Student: The target is a PEP-utilizing enzyme from Haloplanus: MAEGFHYTGASIINGTSASTGRATGYAHCVEVDLPEGDRLRFEHIHGVENIQEGDIVVMPDLLPAMCEWVDDADGFVVYGEERLTGRGSTYARQLEIPAVIDCPDIQSKVSTGDVLTVDCNAQWVLIHDQETS

The starting design is a 92-residue minibinder: RSRSQLALKSFRFVFRMFVEDYRETGELDLEELRALRDHFRRTREKLRQAGVRIDDDEFDRVDELFERAESDPGALEEALRAFEEIYRKYKR

Modelled complex:
């Protein structure tokens, strides 16, 4: 997918690498409908069923119920409070899916359909500019 | 890499985590158990769709143990052991 794009630049979001590797794909930003003050549960997360093979999933947390859907992804960006010892980080390591966590600012900078590179060696997410004019 | 292999690993992770949670709390949420059984069935279907020749008897056994676990939580441990044998057989 990304190999057919011509990039004019990229924006960098630094994070923490939970796993190894590198992946480029279309962002799939899950939708979150969480009432203020509530704890995040799977019922508050929408759109996981629309994840396409090869996507980079952008999510607040990787909850157990999401696992049957996110295994089609090539990479993860987790922007909520996730620790390297957390279940989401452990999942990414065991499945060998590149994952960058601790990226709270990514919500305001990425939309579904943007092209992202998750680079665990560099500990960042690249948001590629897709201007082709 | 292989989507059926990733699905197998994904289900194994969730199944192990579910059983560990049960061991720690002593509580078994039936809605979560049923969702886990559905996840197992989707994993089975992904293997079939990838052209993997599966032994239906061993997969049927695990499915039956999920059903039994709704009334007998001891079946959950047996289901995990049975699934681990499937995992060893079909993982690449």

How does it sit?

Tutor: Two helices meet the target. On the first, Leu6, Lys9 and Phe13 cover the target's Thr90, Tyr91, Gln94 and Leu95, while Ser10 hydrogen-bonds to its Tyr91 and Cys67 backbone. On the second, His39, Arg42 and Lys46 face the target's acidic Glu68, Asp71 and Asp72. All structures and binding changes here are computed, not measured.

Student: Is F13D worth making in the binder?

Tutor: Probably not; predicted binding falls sharply. Phe13 lies against the target's Thr90, Tyr91 and Gln94, whereas the mutant has no reliable placement. A short, charged aspartate presumably cannot replace that broad nonpolar surface.

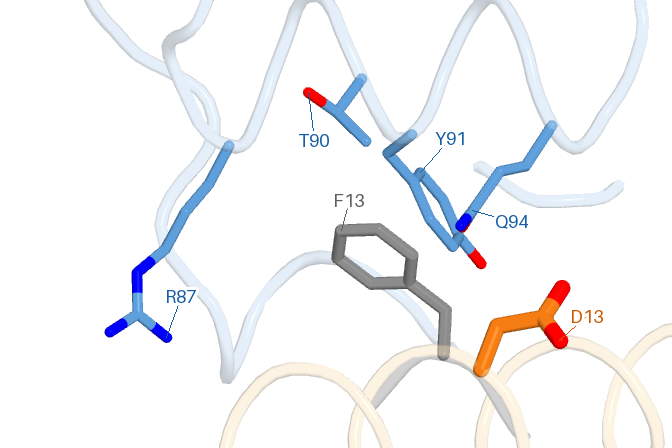
F13D near target Arg87, Thr90, Tyr91 and Gln94, with the old side chain gray, the new orange and the target's residues blue. The close-ups each come from a single predicted structure, whose polar contacts are dashed; the text goes by what most predictions agree on, which may be fewer bonds.

Student: Would L6F be preferred over the incumbent, our best design so far?

Tutor: No, the incumbent is predicted to bind better. Phenylalanine extends beyond the target's Leu95 to Asp71 and Ile97. The binder's Ser10 gains a hydrogen bond to target Asp71 but loses the one to Cys67's backbone, so the ring may displace the helix.

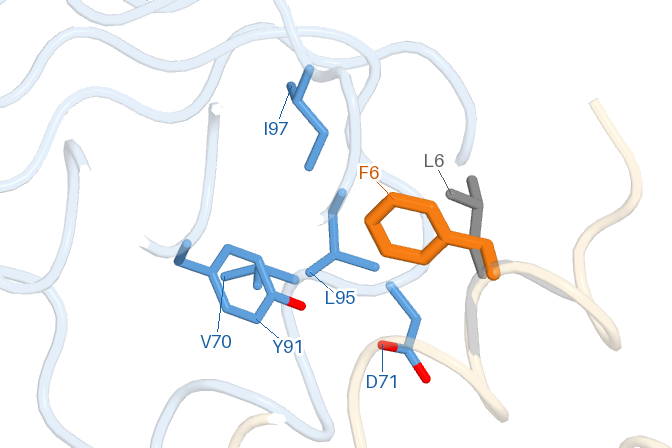
L6F near target Asp71, Leu95 and Ile97.

Student: In which direction does A7H with S10K push binding?

Tutor: Steeply downward in the prediction, with no dependable pose. Ala7 only grazes the target's Asp71, while Ser10 hydrogen-bonds at close range. Crowding is plausible, but either mutation could be responsible.

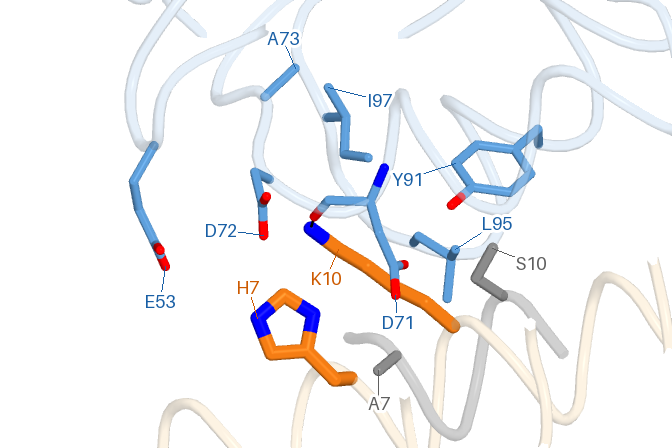
A7H and S10K near target Asp71, Tyr91 and Leu95.

Student: Does K9Y leave binding better or worse?

Tutor: Much worse, as modelled. Lys9 rests against the target's Leu95, and with tyrosine no convincing complex emerges. A flexible chain may fit where a rigid ring cannot.

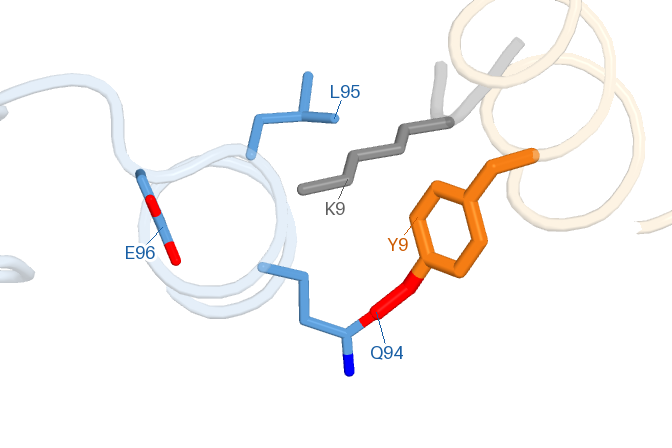
K9Y near target Gln94, Leu95 and Glu96.

Student: Is the H39M mutant a stronger binder or a weaker one?

Tutor: A far weaker one is predicted. His39 leans on the target's Glu68, and the mutant cannot be placed with confidence. That acidic neighbor may favor a polar ring over methionine.

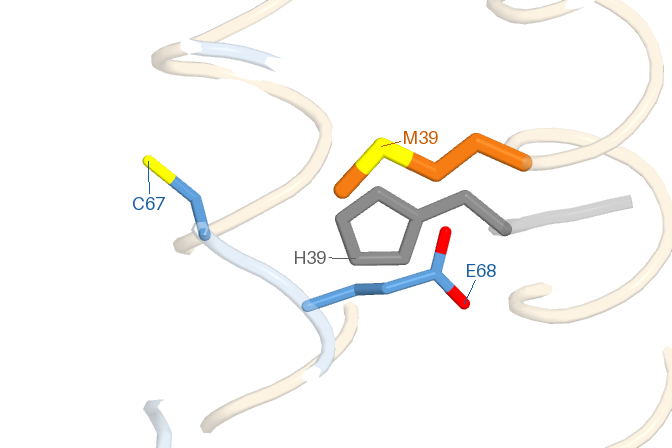
H39M near target Cys67 and Glu68.

Student: Estimate whether L6I improves, impairs or maintains binding.

Tutor: It is predicted to improve binding, and becomes the incumbent. The side chain trades the target's Leu95 for Asp71. The binder's Ser10 gains a hydrogen bond to that aspartate, this time keeping its bond to target Cys67. Compact branching may seat the helix better.

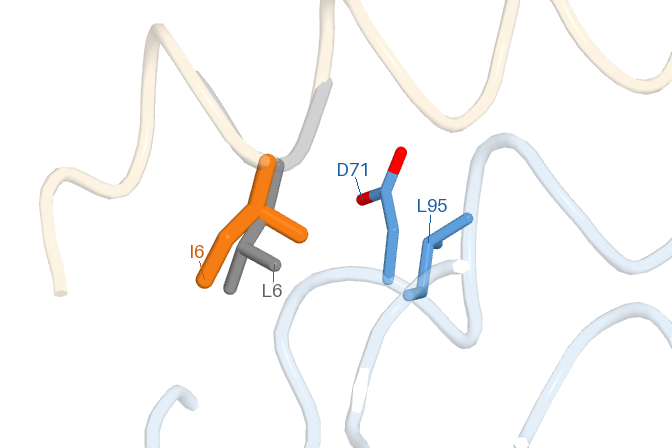
L6I near target Asp71 and Leu95.

Student: Is I6V with R42T worthwhile?

Tutor: Not for binding; little change is expected, so the incumbent stays. Valine still touches the target's Asp71. Threonine gives up arginine's contact with target Trp69 and salt bridge to Glu68, but hydrogen-bonds to that glutamate, and the binder's Lys46 reaches its backbone. These exchanges may cancel.

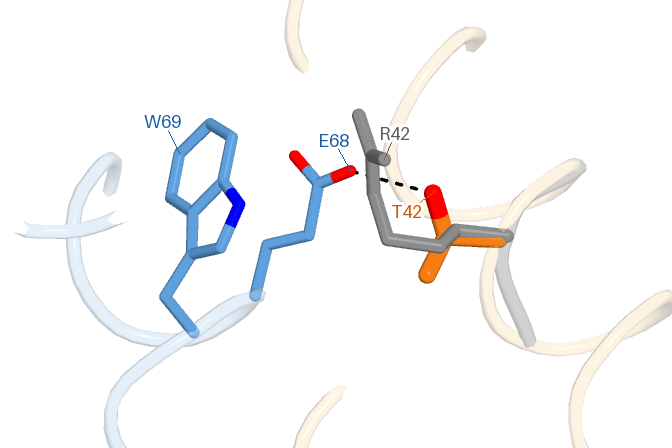
R42T near target Glu68 and Trp69.

Student: Would L80Y beat the incumbent?

Tutor: No, they are predicted to bind about equally. Neither side chain, on the binder's fourth helix, keeps contact with the target. The binder's Lys46 gains a hydrogen bond to target Glu68's backbone, without evident benefit.

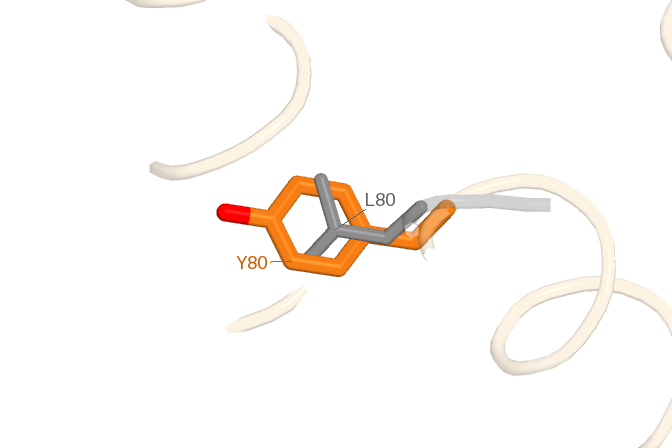
L80Y, with no target residue close enough to draw.

Student: Which way does F13E move binding?

Tutor: Far downward, by prediction. Glutamate still touches the target's Tyr91 and Gln94 but loses Thr90, and the binder's Arg3 loses its salt bridge to target Asp74. Both acids fail here, suggesting a need for nonpolar bulk.

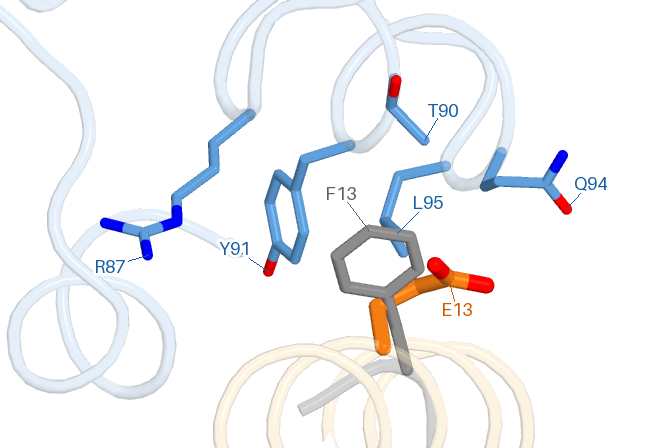
F13E near target Thr90, Tyr91 and Gln94.

Student: Tell me whether H39D with R42K makes binding better or worse.

Tutor: Far worse in the model, with no trustworthy pose. In the incumbent, His39 touches the target's Cys67 and Glu68, and Arg42 pairs with that glutamate. Aspartate could repel it, though the lysine's share is unknown.

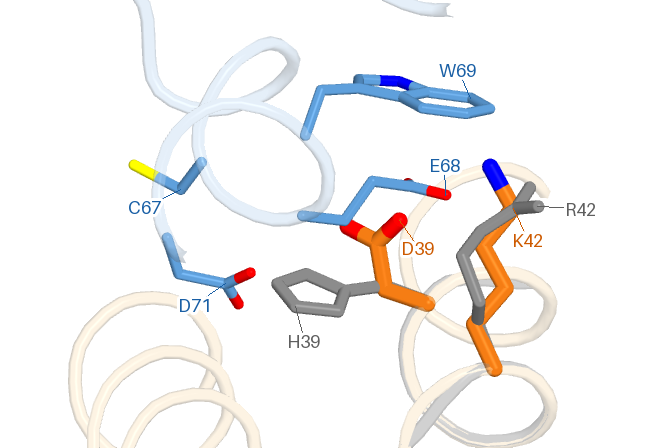
H39D and R42K laid onto the earlier design's pose, near target Cys67, Glu68, Trp69 and Asp71.

Student: Which describes the S10Y mutant, stronger or weaker?

Tutor: Much weaker, the prediction says, and its placement is uncertain. Ser10 hydrogen-bonds to the target's Asp71, Tyr91 and Cys67 backbone. Tyrosine keeps a hydroxyl but probably carries it too far out, on a ring too large for the space.

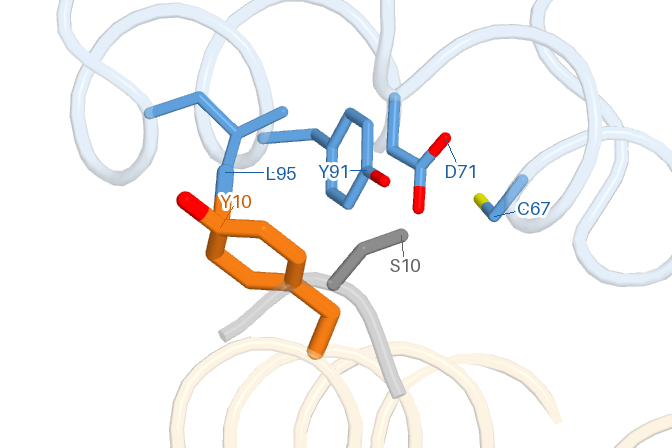
S10Y near target Cys67, Asp71 and Tyr91.

Student: What is your estimate for A35H?

Tutor: Computed binding improves, and the mutation is carried forward. Ala35, on the second helix, merely brushes the target's Glu68. Histidine reaches its Phe42 and Ala65, apparently covering nonpolar surface that alanine leaves unused.

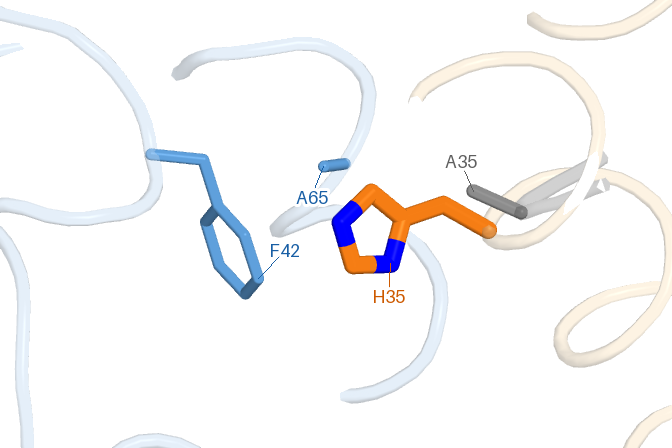
A35H near target Phe42 and Ala65.

Student: Is A7M worth trying?

Tutor: Probably not; binding is predicted to fall. Like alanine, methionine only skims the target's Asp71. Meanwhile the binder's Lys46 loses its salt bridges to target Asp71 and Asp72, and the binder's His39 leaves target Cys67. The added bulk may shift the second helix.

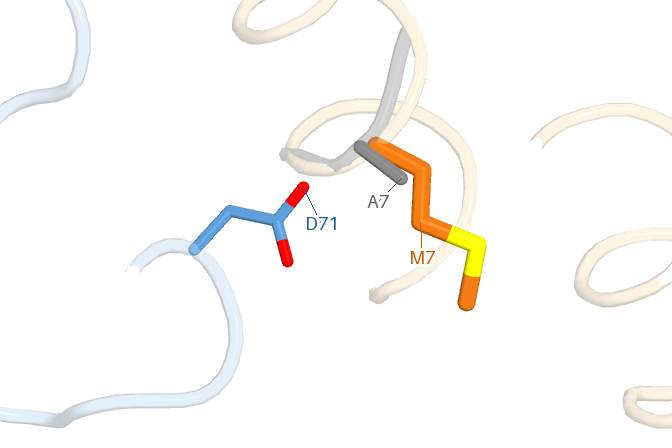
A7M near target Asp71.

Student: Would D38S with F40L be preferred over the incumbent?

Tutor: Yes, it is predicted to bind better, and takes over. Asp38 hardly meets the target's Glu68, whereas serine hydrogen-bonds to it, plausibly also relieving repulsion. Position 40 makes no lasting target contact either way, but the mutations come together, so neither gets sole credit.

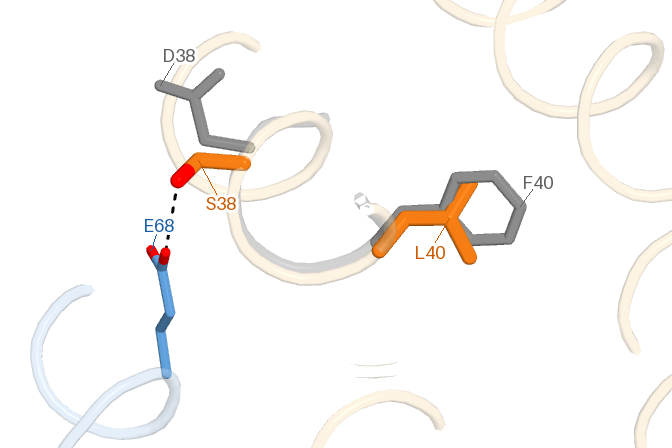
D38S and F40L, with target Glu68.

Student: Where does R1D with S10R push binding?

Tutor: Sharply down, as computed. Position 1 stays off the target. Arg10 replaces serine's hydrogen bonds with ones to the backbone of target Val70, Asp71 and Ala73. However, the binder's Ile6 and Lys46 lose target Asp71, and its Phe13 loses target Thr90. The long side chain may disturb the fit, though its effect is not isolated.

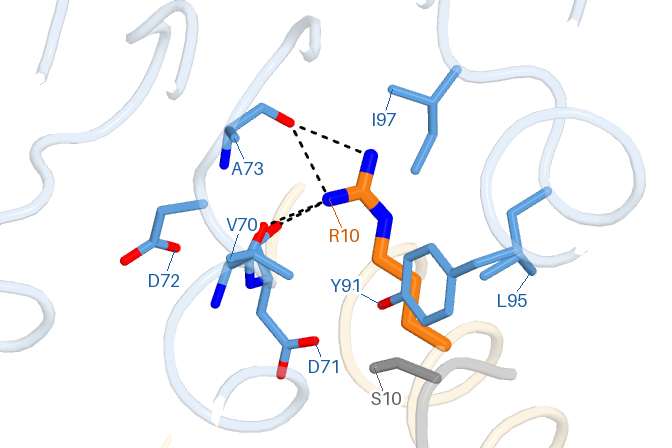
S10R near target Val70, Asp71, Ala73 and Tyr91.

Student: Is binding better or worse with K9W and H39N?

Tutor: Predicted to be much worse, without a credible pose. Lys9 normally meets the target's Leu95, and His39 its Cys67 and Glu68. Tryptophan may fit poorly, as tyrosine seems to, but this pair alone cannot assign blame.

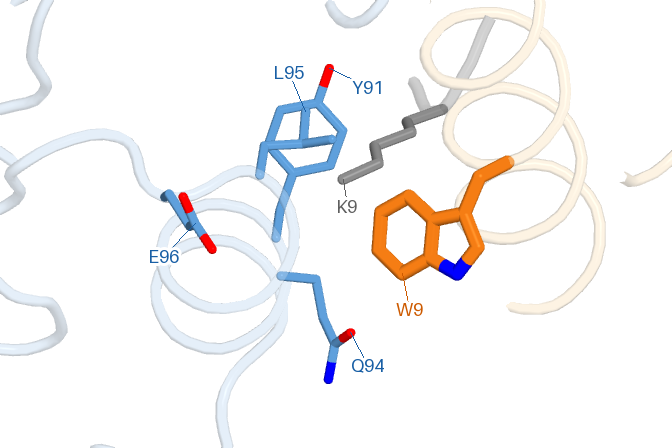
K9W near target Tyr91, Gln94, Leu95 and Glu96.

Student: And H39N alone: stronger or weaker?

Tutor: Weaker in the prediction, though less drastically, suggesting that tryptophan adds harm of its own. Asparagine keeps the target's Glu68 but loses Cys67, and the binder's Ser38 loses its hydrogen bond. Target Asp71 pairs with the binder's Arg42 instead of Lys46. Polarity alone seems not to replace histidine's ring.

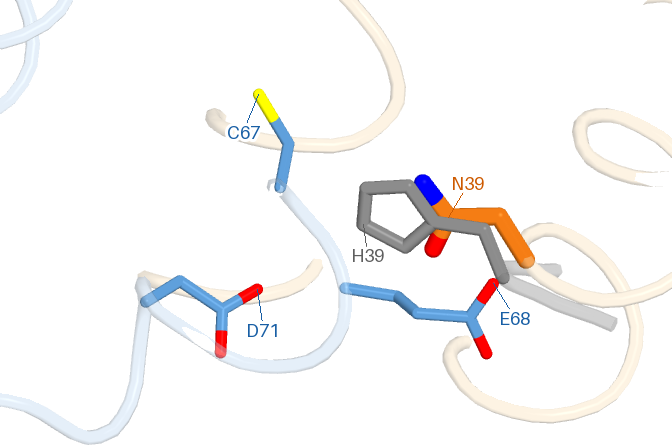
H39N near target Cys67, Glu68 and Asp71.

Student: Does R1G improve, impair or maintain binding?

Tutor: It is expected to maintain binding, so the incumbent stands. Neither residue at this loop position engages the target steadily.

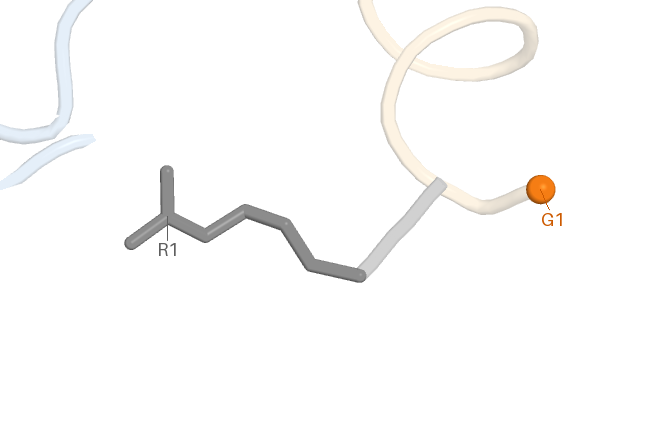
R1G, with the old binder laid onto the new pose and no target residue close enough to draw.

Student: Is R1H with K46Y worth it?

Tutor: Probably not; a large loss of binding is predicted. Position 1 again stays clear. Lys46 forms salt bridges with the target's Asp71 and Asp72, while tyrosine scarcely reaches Asp72. Losing that charge is the likelier cause, although the mutations are not separated.

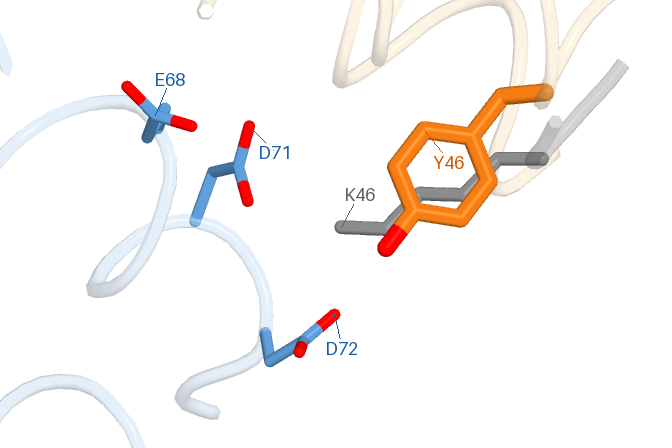
K46Y near target Glu68, Asp71 and Asp72.

Student: Which design is best overall?

Tutor: The one carrying L6I, A35H, D38S and F40L. It has a confidently modelled interface and is predicted to bind far better than the start: RSRSQIALKSFRFVFRMFVEDYRETGELDLEELRHLRSHLRRTREKLRQAGVRIDDDEFDRVDELFERAESDPGALEEALRAFEEIYRKYKR

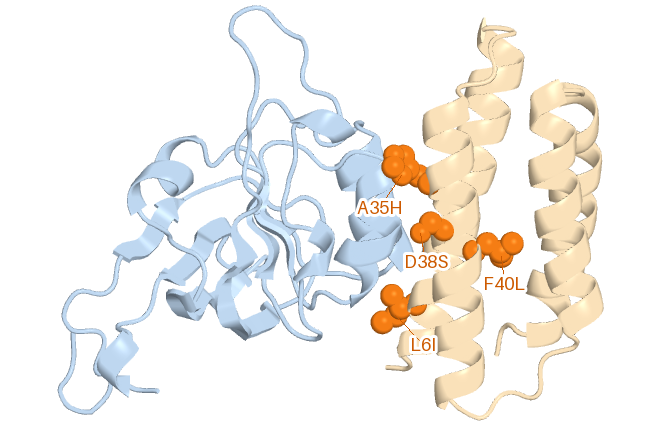
The whole final complex, target pale blue and binder pale orange, with side chains that differ from the start as orange spheres.

Student: So what does this target want from a binder?

Tutor: On the first helix, the predictions favor a compact branched residue at 6, small residues at 7 and 10, flexible Lys9, and Phe13 against the target's Tyr91. Ser10's hydrogen bonds appear central. The binder's Arg3 and Asp21 add salt bridges, and its Val14 and Met17 nonpolar contact, though none of these is varied.

On the second helix, they favor His35 against the target's Phe42 and Ala65, His39 and probably Ser38 beside its Glu68, and a positive residue at 46 for its Asp71 and Asp72. Arg42 also pairs with this acidic stretch but may be replaceable.

They disfavor acids at binder position 13, aromatic rings at 6 and 9, bulk at 7 and 10, and replacing His39.